# A nanobody against a regulator of ribonuclease activity B domain-containing protein

The target is a regulator of ribonuclease activity B domain-containing protein from Planctomycetota.

Target sequence: MQFPSDENGDVLRSMFESGMDLTAAYDIDFEHIFPDLQSAERMCERTAPLGHHPELRELNEPDYTRQGFYYEVRVCVRIVPTHADITRLEQELGHLAESCGGQADGWGVLQD

Starting nanobody (the binder), numbered sequentially: EVQLVESGGGLVQAGGSLRLSCVASGITIGIFGMAWYRQPPGNERDWVATISRSITSYADSVKGRFTVSRDNAKNTLYLQMNSLEPEDTATYYCWDRSTSIWGQGTLVTVSS

Modelled complex:
Amino acid sequence: MQFPSDENGDVLRSMFESGMDLTAAYDIDFEHIFPDLQSAERMCERTAPLGHHPELRELNEPDYTRQGFYYEVRVCVRIVPTHADITRLEQELGHLAESCGGQADGWGVLQD
Amino acid sequence: EVQLVESGGGLVQAGGSLRLSCVASGITIGIFGMAWYRQPPGNERDWVATISRSITSYADSVKGRFTVSRDNAKNTLYLQMNSLEPEDTATYYCWDRSTSIWGQGTLVTVSS
């Protein structure tokens, strides 16, 4: 299986080489960071109609709070993790986060 | 299970350099926030550096001397430590924010 040579392609290659079946669906978490509770709540409000499962939490780590980020919204999506679909969804959710005053901060999966 | 394994620690003279590695093993990690912490002998664990999809940040005490980086294809986090000083002596830990898992640590001793 071949992967594009970008950061998402590198992560997918690492998943494949670790033994994951990339033709199966996984619960993929997309992370977004926000400066305040109101911005994070707007993100949750805008993702719920899309059928996604947003989860909001407070950031207390000094590395994030020193940068002005105090909240995180994790959006969990069950999909088959193709490079095209991961990249599209990361961009779509990232644009949504930006419209709420935040930004995307990564994605991944924990799977047995 | 997901595990983080640090390596690259050792004894080095002041002014020297070391490169620490943290290899994530187990099922999957992705592009989430990861950090280096250190625990000097007899002291609390202190934050050193963080890298995520959107954030790269350093504690003031190491800024300009240490560089954090990652290789997503190898699922590996790095800390390049230059211009080492005796006060950098500590056990260095990597930490994965998405799982809250700590590595077991690697000892760095800087002699005068």
């Amino acid at each position: 299986m071949q992967f594009p040579s970008d950061e998402n392609g590198d992560v997918l290659r690492s998943m494949f080489e670790s033994g994951m079946d990339l033709t199966a669906a996984y619960d993929i978490d997309f992370e977004h960071i926000f400066p305040d509770l109101q911005s994070a709540e707007r993100m949750c409000e805008r993702t719920a109609p899309l059928g996604h499962h947003p989860e909001l939490r407070e950031l207390n780590e000094p590395d994030y709070t020193r940068q002005g980020f105090y909240y995180e919204v994790r959006v969990c999506v069950r999909i088959v993790p193709t490079h095209a679909d991961i990249t599209r969804l990361e961009q779509e959710l990232g644009h949504l986060a930006e419209s709420c005053g935040g930004q995307a901060d990564g994605w991944g999966v924990l799977q047995d | 299970e997901v595990q983080l394994v640090e390596s690259g620690g050792g004894l080095v003279q002041a002014g020297g350099s070391l490169r620490l590695s943290c290899v994530a093993s187990g099922i999957t990690i992705g592009i989430f926030g990861m950090a280096w912490y250190r625990q000097p002998p007899g002291n609390e664990r202190d934050w050193v550096a963080t890298i995520s999809r959107s954030i790269t940040s350093y504690a003031d005490s190491v800024k300009g001397r240490f560089t954090v980086s990652r290789d997503n294809a190898k699922n590996t986090l790095y800390l390049q430590m230059n211009s080492l000083e005796p006060e950098d002596t500590a056990t260095y830990y990597c930490w994965d924010r998405s799982t809250s898992i700590w590595g077991q640590g690697t000892l760095v001793t800087v002699s005068s």

Every structure and outcome here comes from prediction, and no affinity has been measured.

## CDR1 and CDR3 along the target's strands

Step 1 makes G30L in CDR1 and R97N in CDR3, a pair predicted to reduce affinity. Binder Asn97 hydrogen-bonds to target Arg57 and Glu72, but gives up arginine's salt bridge to Glu72 and its contacts with target Glu61 and Tyr64. Leu30 finds no stable partner, and neighboring Ile31 loses its backbone hydrogen bond to target Trp107. Either loss could matter, and the starting design remains the running best.

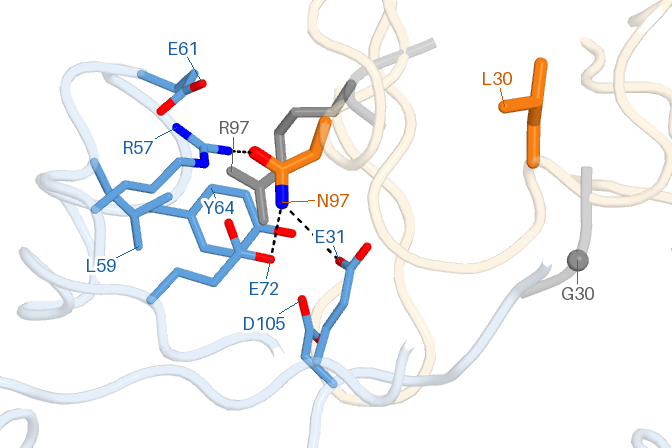
R97N and G30L near target Glu61, Tyr64 and Glu72, with old side chains gray, new ones orange and target residues blue. In every panel, a dashed line is a polar contact in that particular model; some don't hold up in repeat predictions, and the text doesn't count them.

Step 2 combines F32H in CDR1, T50D and R53S in CDR2, and S98Q in CDR3. Benchmarked against the running best, it ranks far lower for predicted binding and is dropped. Binder Phe32 lay against target Asp29, Glu31, Trp107 and Gly108, whereas histidine only grazes the surface. Ser53 cannot keep arginine's salt bridges to target Glu7 and Glu90, and Asp50 puts negative charge beside target Asp63. These changes probably outweigh Gln98's new hydrogen bond to target Asp29.

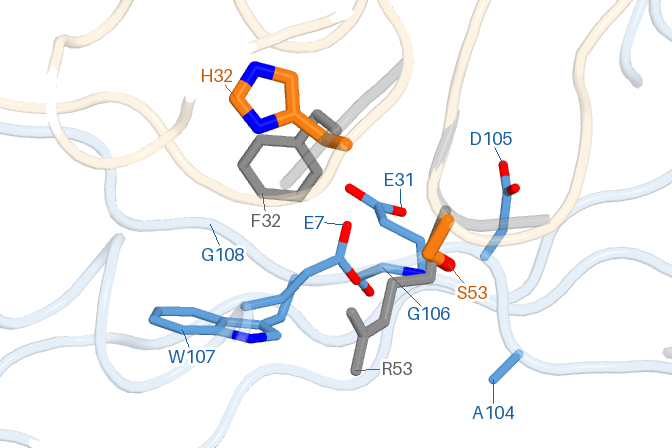
F32H and R53S near target Glu7, Glu31 and Trp107.

Step 3 tries I27L in CDR1 with S98R in CDR3. Computed binding is essentially unaltered, so neither is kept. Binder Leu27 extends its contact from target Gln111 to Leu110 and Asp112. Arg98 forms a salt bridge with target Asp29 but also approaches the positive Arg74, which may offset the benefit.

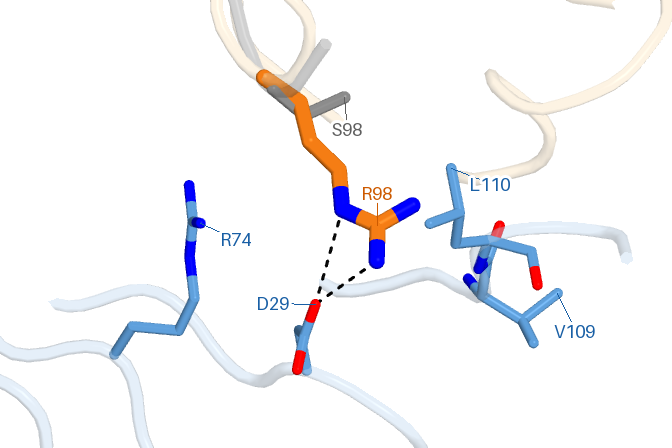
S98R near target Asp29, Arg74 and Leu110.

## Around target Asp105 and Trp107

Step 4 pairs I31N in CDR1 with S54R in CDR2, a change predicted to be affinity-neutral and not retained. Binder Asn31 keeps isoleucine's contacts and adds hydrogen bonds to target Glu7 and the Trp107 backbone. Arg54, however, loses serine's side-chain bonds to target Gln103 and Asp105, bonding instead to the Ala104 backbone. Gain and loss may cancel.

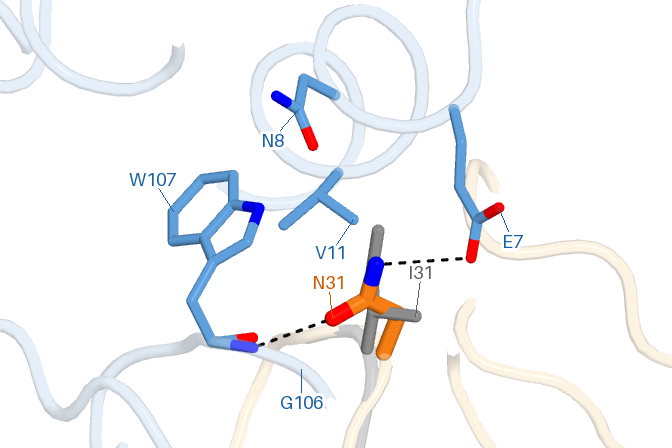
I31N near target Glu7, Val11 and Trp107.

Step 5 brings I27T in CDR1 together with S52G, S54A and I55V in CDR2. It ranks below the running best for predicted binding and is discarded. Without their hydroxyls, binder positions 52 and 54 no longer hydrogen-bond to target Asp105. The shorter Val55 withdraws from target Ile33, Tyr64 and Phe69. Thr27 gains a bond to the backbone of target Gln111, apparently too little compensation.

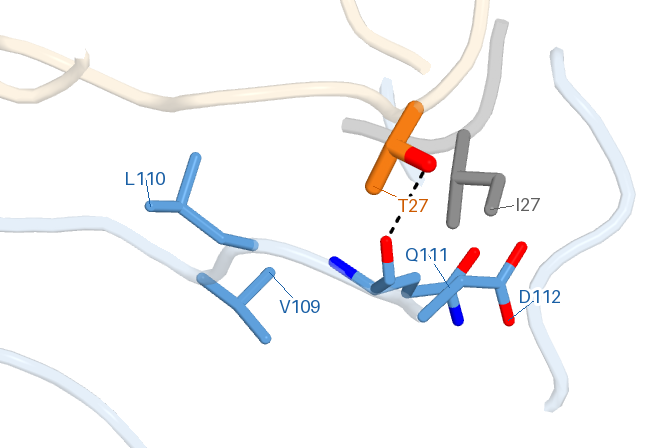
I27T near target Leu110, Gln111 and Asp112.

Step 6 makes G26A in CDR1, R53F and S57A in CDR2, and S98D in CDR3. The calculation gives weaker binding, and the running best stands. Binder Phe53 still lies along target Asp105 and Gly106, but an uncharged ring cannot form salt bridges with Glu7 and Glu90. Asp98 pairs with target Arg74 while crowding the acidic Asp29 and Glu31. Both alanines are marginal, so charge is the likelier explanation.

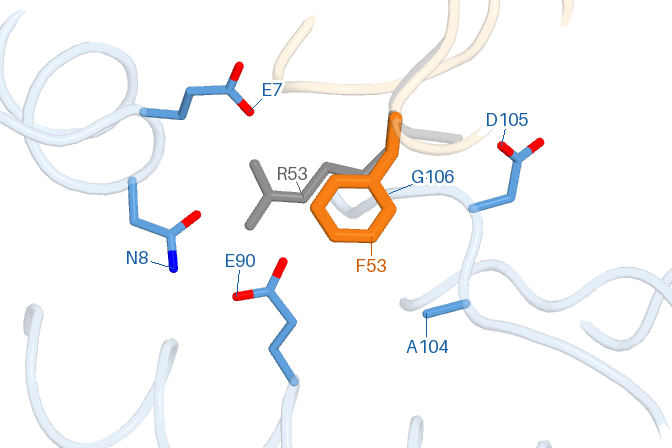
R53F near target Glu7, Glu90 and Asp105.

Step 7 tests I27L and G33S, both in CDR1. The pair is predicted to enhance affinity and becomes the running best. Binder Gly33 only brushed target Tyr64, whereas serine rests against it and forms a hydrogen bond. Leu27 now makes a backbone hydrogen bond with target Gln111. Since I27L also appeared in neutral step 3, serine is a tempting explanation, but it is never tested alone.

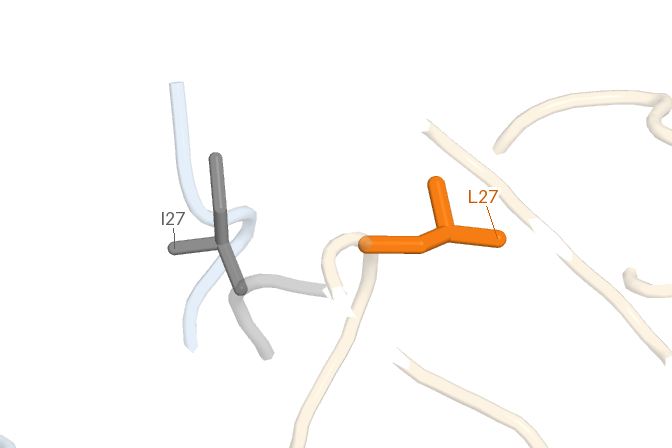
I27L, with the old binder laid onto the new pose and no target residue close enough to draw.

## CDR1 and CDR2 between the target's helices

Step 8 introduces T28S, I29N and I31M in CDR1, plus R97K in CDR3. Against the running best, its predicted binding ranks much lower, and it is set aside. Binder Lys97 reproduces arginine's contacts, which points toward CDR1. There, Asn29 and Met31 lose the backbone hydrogen bonds to target Val109 and Trp107, Ser28 shifts from target Leu110 to Gln111, and Phe32 leaves target Asp29 and Glu31. The loop seems to have slipped off the strand it was paired with.

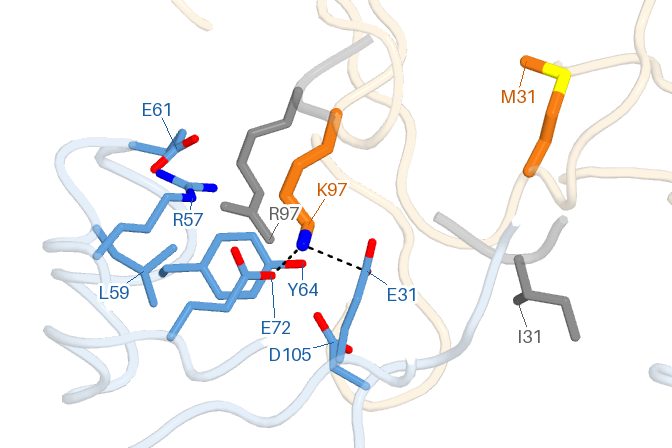
R97K and I31M, with target Glu31, Tyr64 and Glu72.

Step 9 combines I31N and S33I in CDR1 with S54R and I55G in CDR2. Modelled binding is far weaker, and none is kept. The complex cannot be placed reliably, so new contacts are unknown. I31N and S54R were tolerated together in step 4, casting suspicion on the others: binder Ser33 and Ile55 both touched target Tyr64, and their replacements remove a hydroxyl and an entire side chain.

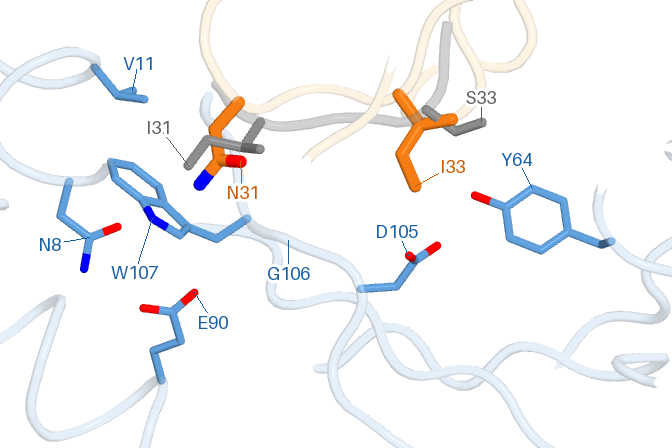
I31N and S33I near target Val11, Tyr64 and Trp107.

Step 10 makes S33M in CDR1, S52D and R53N in CDR2, and S98A in CDR3. This set is predicted to reduce affinity sharply and is dropped. Again there is no trustworthy structure. Chemically, binder Asp52 would face target Asp105 with a like charge, Asn53 would forfeit the salt bridges to target Glu7 and Glu90, and Met33 lacks the hydroxyl that engaged target Tyr64.

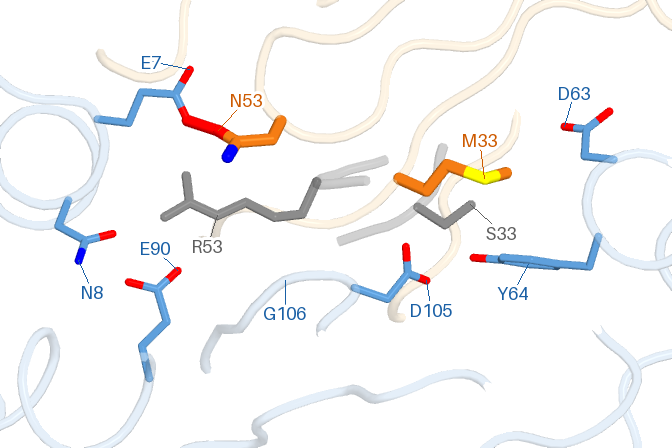
R53N and S33M near target Glu7, Tyr64 and Glu90.

Step 11 pairs I31N in CDR1 with I55F in CDR2. It ranks above the running best for predicted binding and replaces it. As in step 4, binder Asn31 adds hydrogen bonds to target Glu7 and the Trp107 backbone, but this time Ser54 is preserved. Phe55 reaches target Gln67 as well as Tyr64. A polar amide and a broad ring plausibly suit these sites, though their contributions cannot be separated.

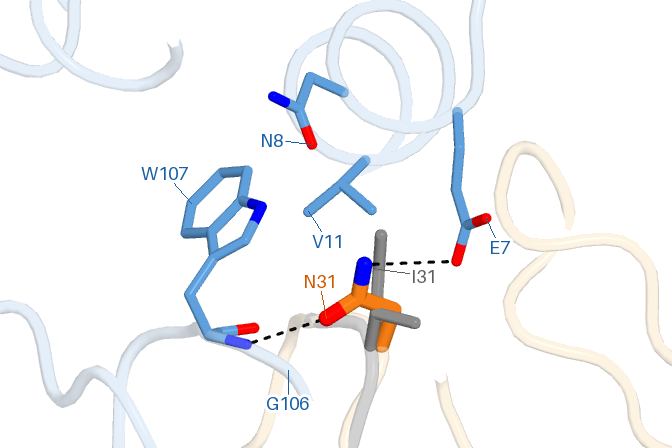
I31N beside target Glu7, Asn8 and Trp107.

## The target's acidic face and C-terminal strand

Step 12 tries S57A in CDR2 and R97H in CDR3. Computed binding stays about the same, and the running best is unchanged. Binder Ala57 gives up a hydrogen bond to target Gln67. His97 trades salt bridges with target Glu31 and Glu72 for hydrogen bonds to Arg57 and Glu72, while staying against Tyr64. Relief from repulsion by target Arg57 may balance the lost attraction.

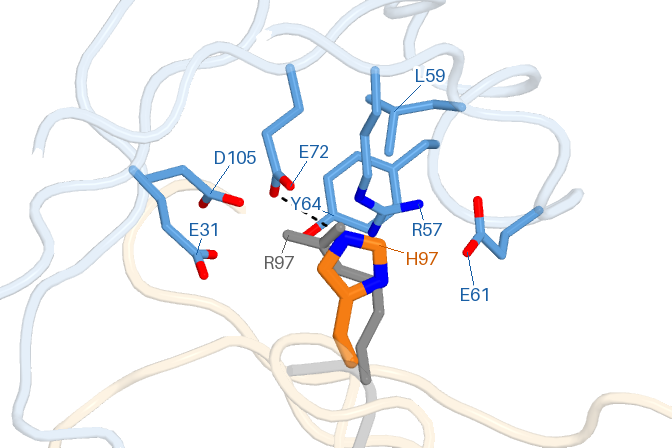
R97H near target Arg57, Tyr64 and Glu72.

Step 13 makes L27G and I29Q in CDR1, F55H in CDR2 and S98R in CDR3. The combination is predicted to enhance affinity, and all four are carried forward. Binder Gln29 keeps its backbone pairing with target Val109, now hydrogen-bonds to Ser14 and reaches Met20. Gly27 bonds to target Gln111 through its backbone, and His55 preserves phenylalanine's contacts. Arg98 exchanges serine's bond to target Glu31 for a salt bridge with Asp29. S98R brought no net gain in step 3, so any benefit may depend on its companions.

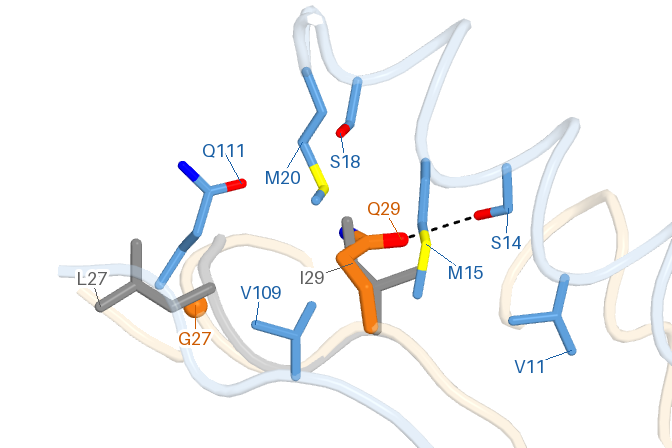
I29Q and L27G near target Ser14, Met20, Val109 and Gln111.

Step 14 tests F32M in CDR1 and S52N in CDR2. It ranks far below the running best for predicted binding and is not adopted. Binder Met32 touches the same target residues as phenylalanine, and Asn52 still bonds to target Asp105, so the direct contacts do not explain the drop. Nearby, Ser54 loses its bonds to Asp105 and Asn31 leaves target Val11, suggesting that the substitutions unsettle their neighbors.

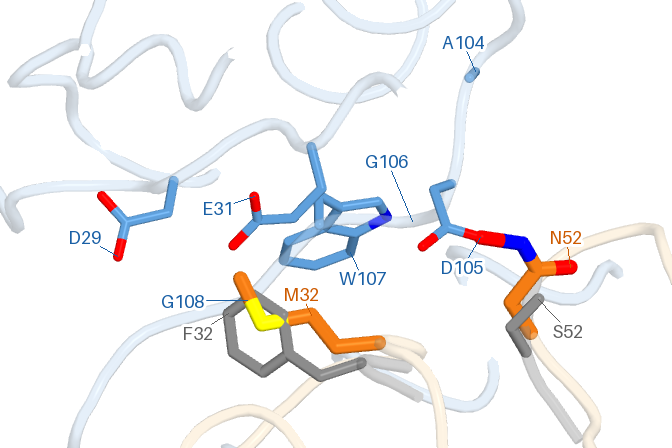
F32M and S52N near target Glu31, Asp105 and Trp107.

Step 15 combines Q29M, G30N and S33F in CDR1 with R97W in CDR3. The prediction is much weaker binding, and the set is discarded. No dependable pose emerges. Binder Ser33 and Arg97 both adjoined target Tyr64, so two large rings may overcrowd it, while methionine cannot replace Gln29's hydrogen bond to target Ser14.

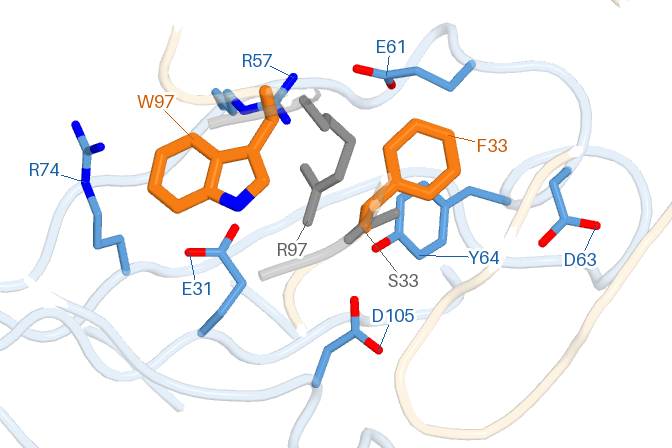
R97W and S33F near target Glu61, Asp63 and Tyr64.

Step 16 makes Q29I, N31G and S33Y in CDR1, and R98S in CDR3. It is predicted to be strongly affinity-reducing, so the running best holds. Binder Tyr33 reaches target Asp63, but positions 29 and 31 lose their backbone pairing with target Val109 and Trp107. Gly30 bonds to Val109 instead, suggesting a loop out of register. Ser98 also surrenders the salt bridge to target Asp29.

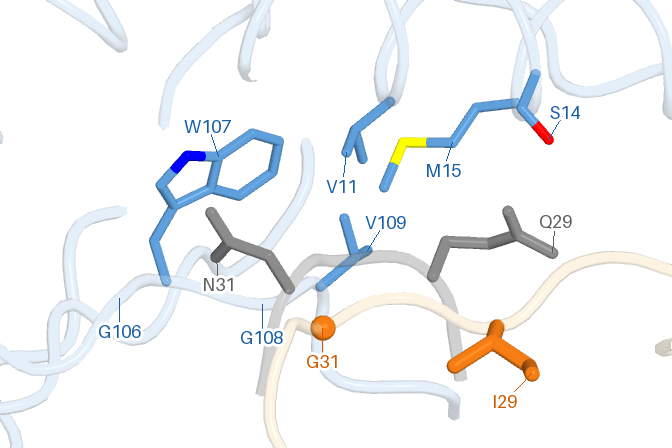
N31G and Q29I near target Met15, Trp107 and Val109.

Step 17 changes only CDR3, with R97I and R98E. Its predicted binding ranks below the running best, and neither substitution stays. Binder Ile97 still touches target Glu61 and Tyr64 but loses the salt bridges to Glu72 and Asp105. Glu98 trades target Asp29 for Arg74 and sits near the acidic Glu31 and Glu72. As in step 6, one attractive partner seems insufficient for an acid on this negative surface.

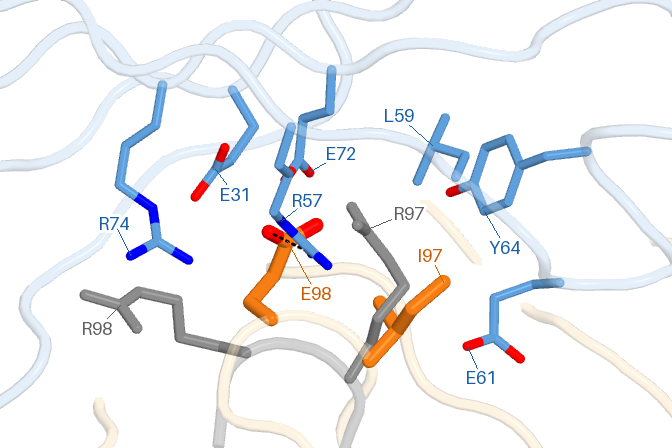
R97I and R98E near target Glu31, Glu72 and Arg74.

Step 18 pairs N31I in CDR1 with H55K in CDR2. Computed binding is far weaker, and both are dropped. Binder Ile31 keeps its backbone pairing with target Trp107 but loses asparagine's side-chain hydrogen bonds. Lys55 abandons target Tyr64 and Gln67, and Ser33 loosens against Tyr64 too. Earlier running bests tolerated Ile31, which makes the flexible, charged lysine the stronger suspect.

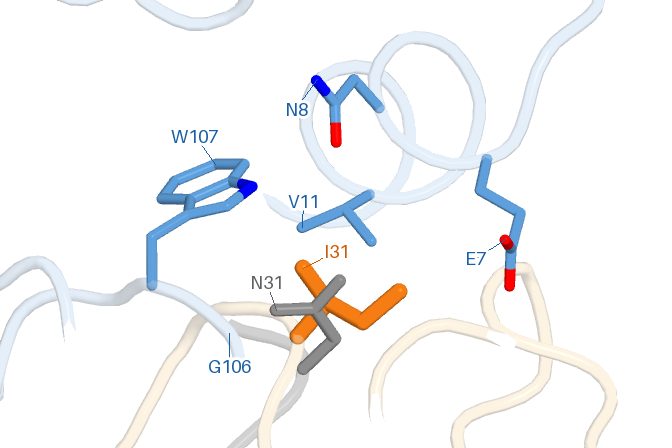
N31I near target Glu7, Val11 and Trp107.

Step 19 tries G27I in CDR1 and S57Y in CDR2, predicted to be affinity-neutral and not kept. Binder Ile27 adds contact with target Gln111 and Asp112, and Tyr57 settles against target Tyr64 and Gln67. Meanwhile Ser33 loses some contact with Tyr64, and Ser54 loses its backbone bond to target Asp105. Added surface at the edges may merely offset these losses.

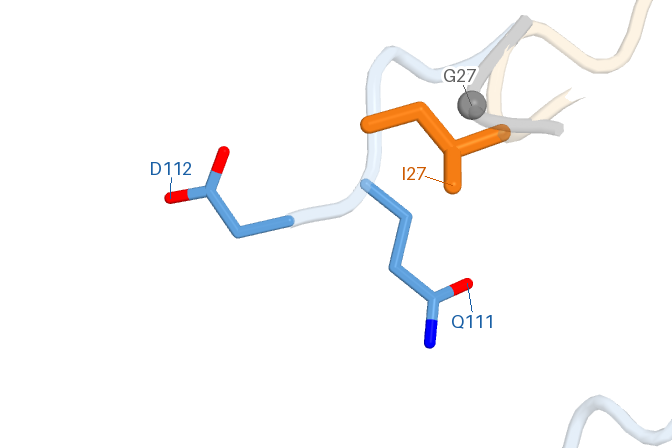
G27I beside target Gln111 and Asp112.

## What this target wants from a binder

The overall best is the step 13 design, carrying I27G, I29Q, I31N, G33S, I55H and S98R. It has a confidently modelled interface and far better predicted binding than the start.

Final sequence: EVQLVESGGGLVQAGGSLRLSCVASGGTQGNFSMAWYRQPPGNERDWVATISRSHTSYADSVKGRFTVSRDNAKNTLYLQMNSLEPEDTATYYCWDRRTSIWGQGTLVTVSS

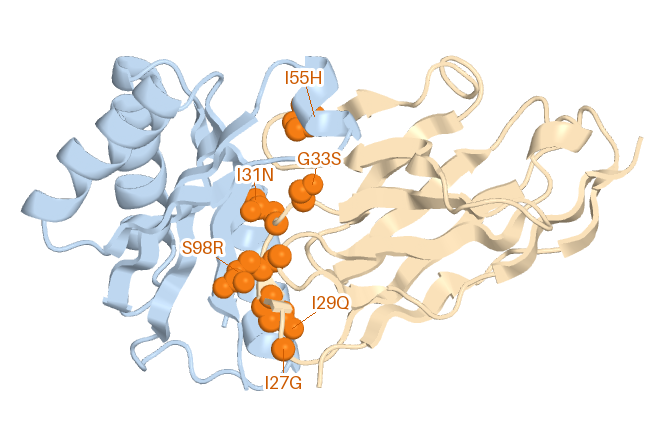
The whole final complex, with the target pale blue, the binder pale orange and side chains that differ from the start as orange spheres.

The predictions favor a CDR1 whose backbone pairs with target Trp107, Val109 and Gln111. Binder Gln29 and Asn31 add hydrogen bonds to target Ser14 and Glu7, while Phe32 lies across the strands. Position 27 accepts several side chains.

Around target Tyr64, they favor a small hydroxyl at binder position 33 and a ring, histidine or phenylalanine, at 55. The target's acidic residues suit binder Ser52 and Ser54 at Asp105, Thr50 at Asp63, Arg53 between Glu7 and Glu90, and Arg98 at Asp29. Position 97 works with arginine and appears to tolerate histidine.

Most of these preferences are inferred from combined substitutions. With that caution, the predictions argue against bulk at binder position 33, replacing Phe32, Ser52 or Arg53, lysine at 55, acids at 50 or 98, and anything that pulls CDR1 off the target's strand.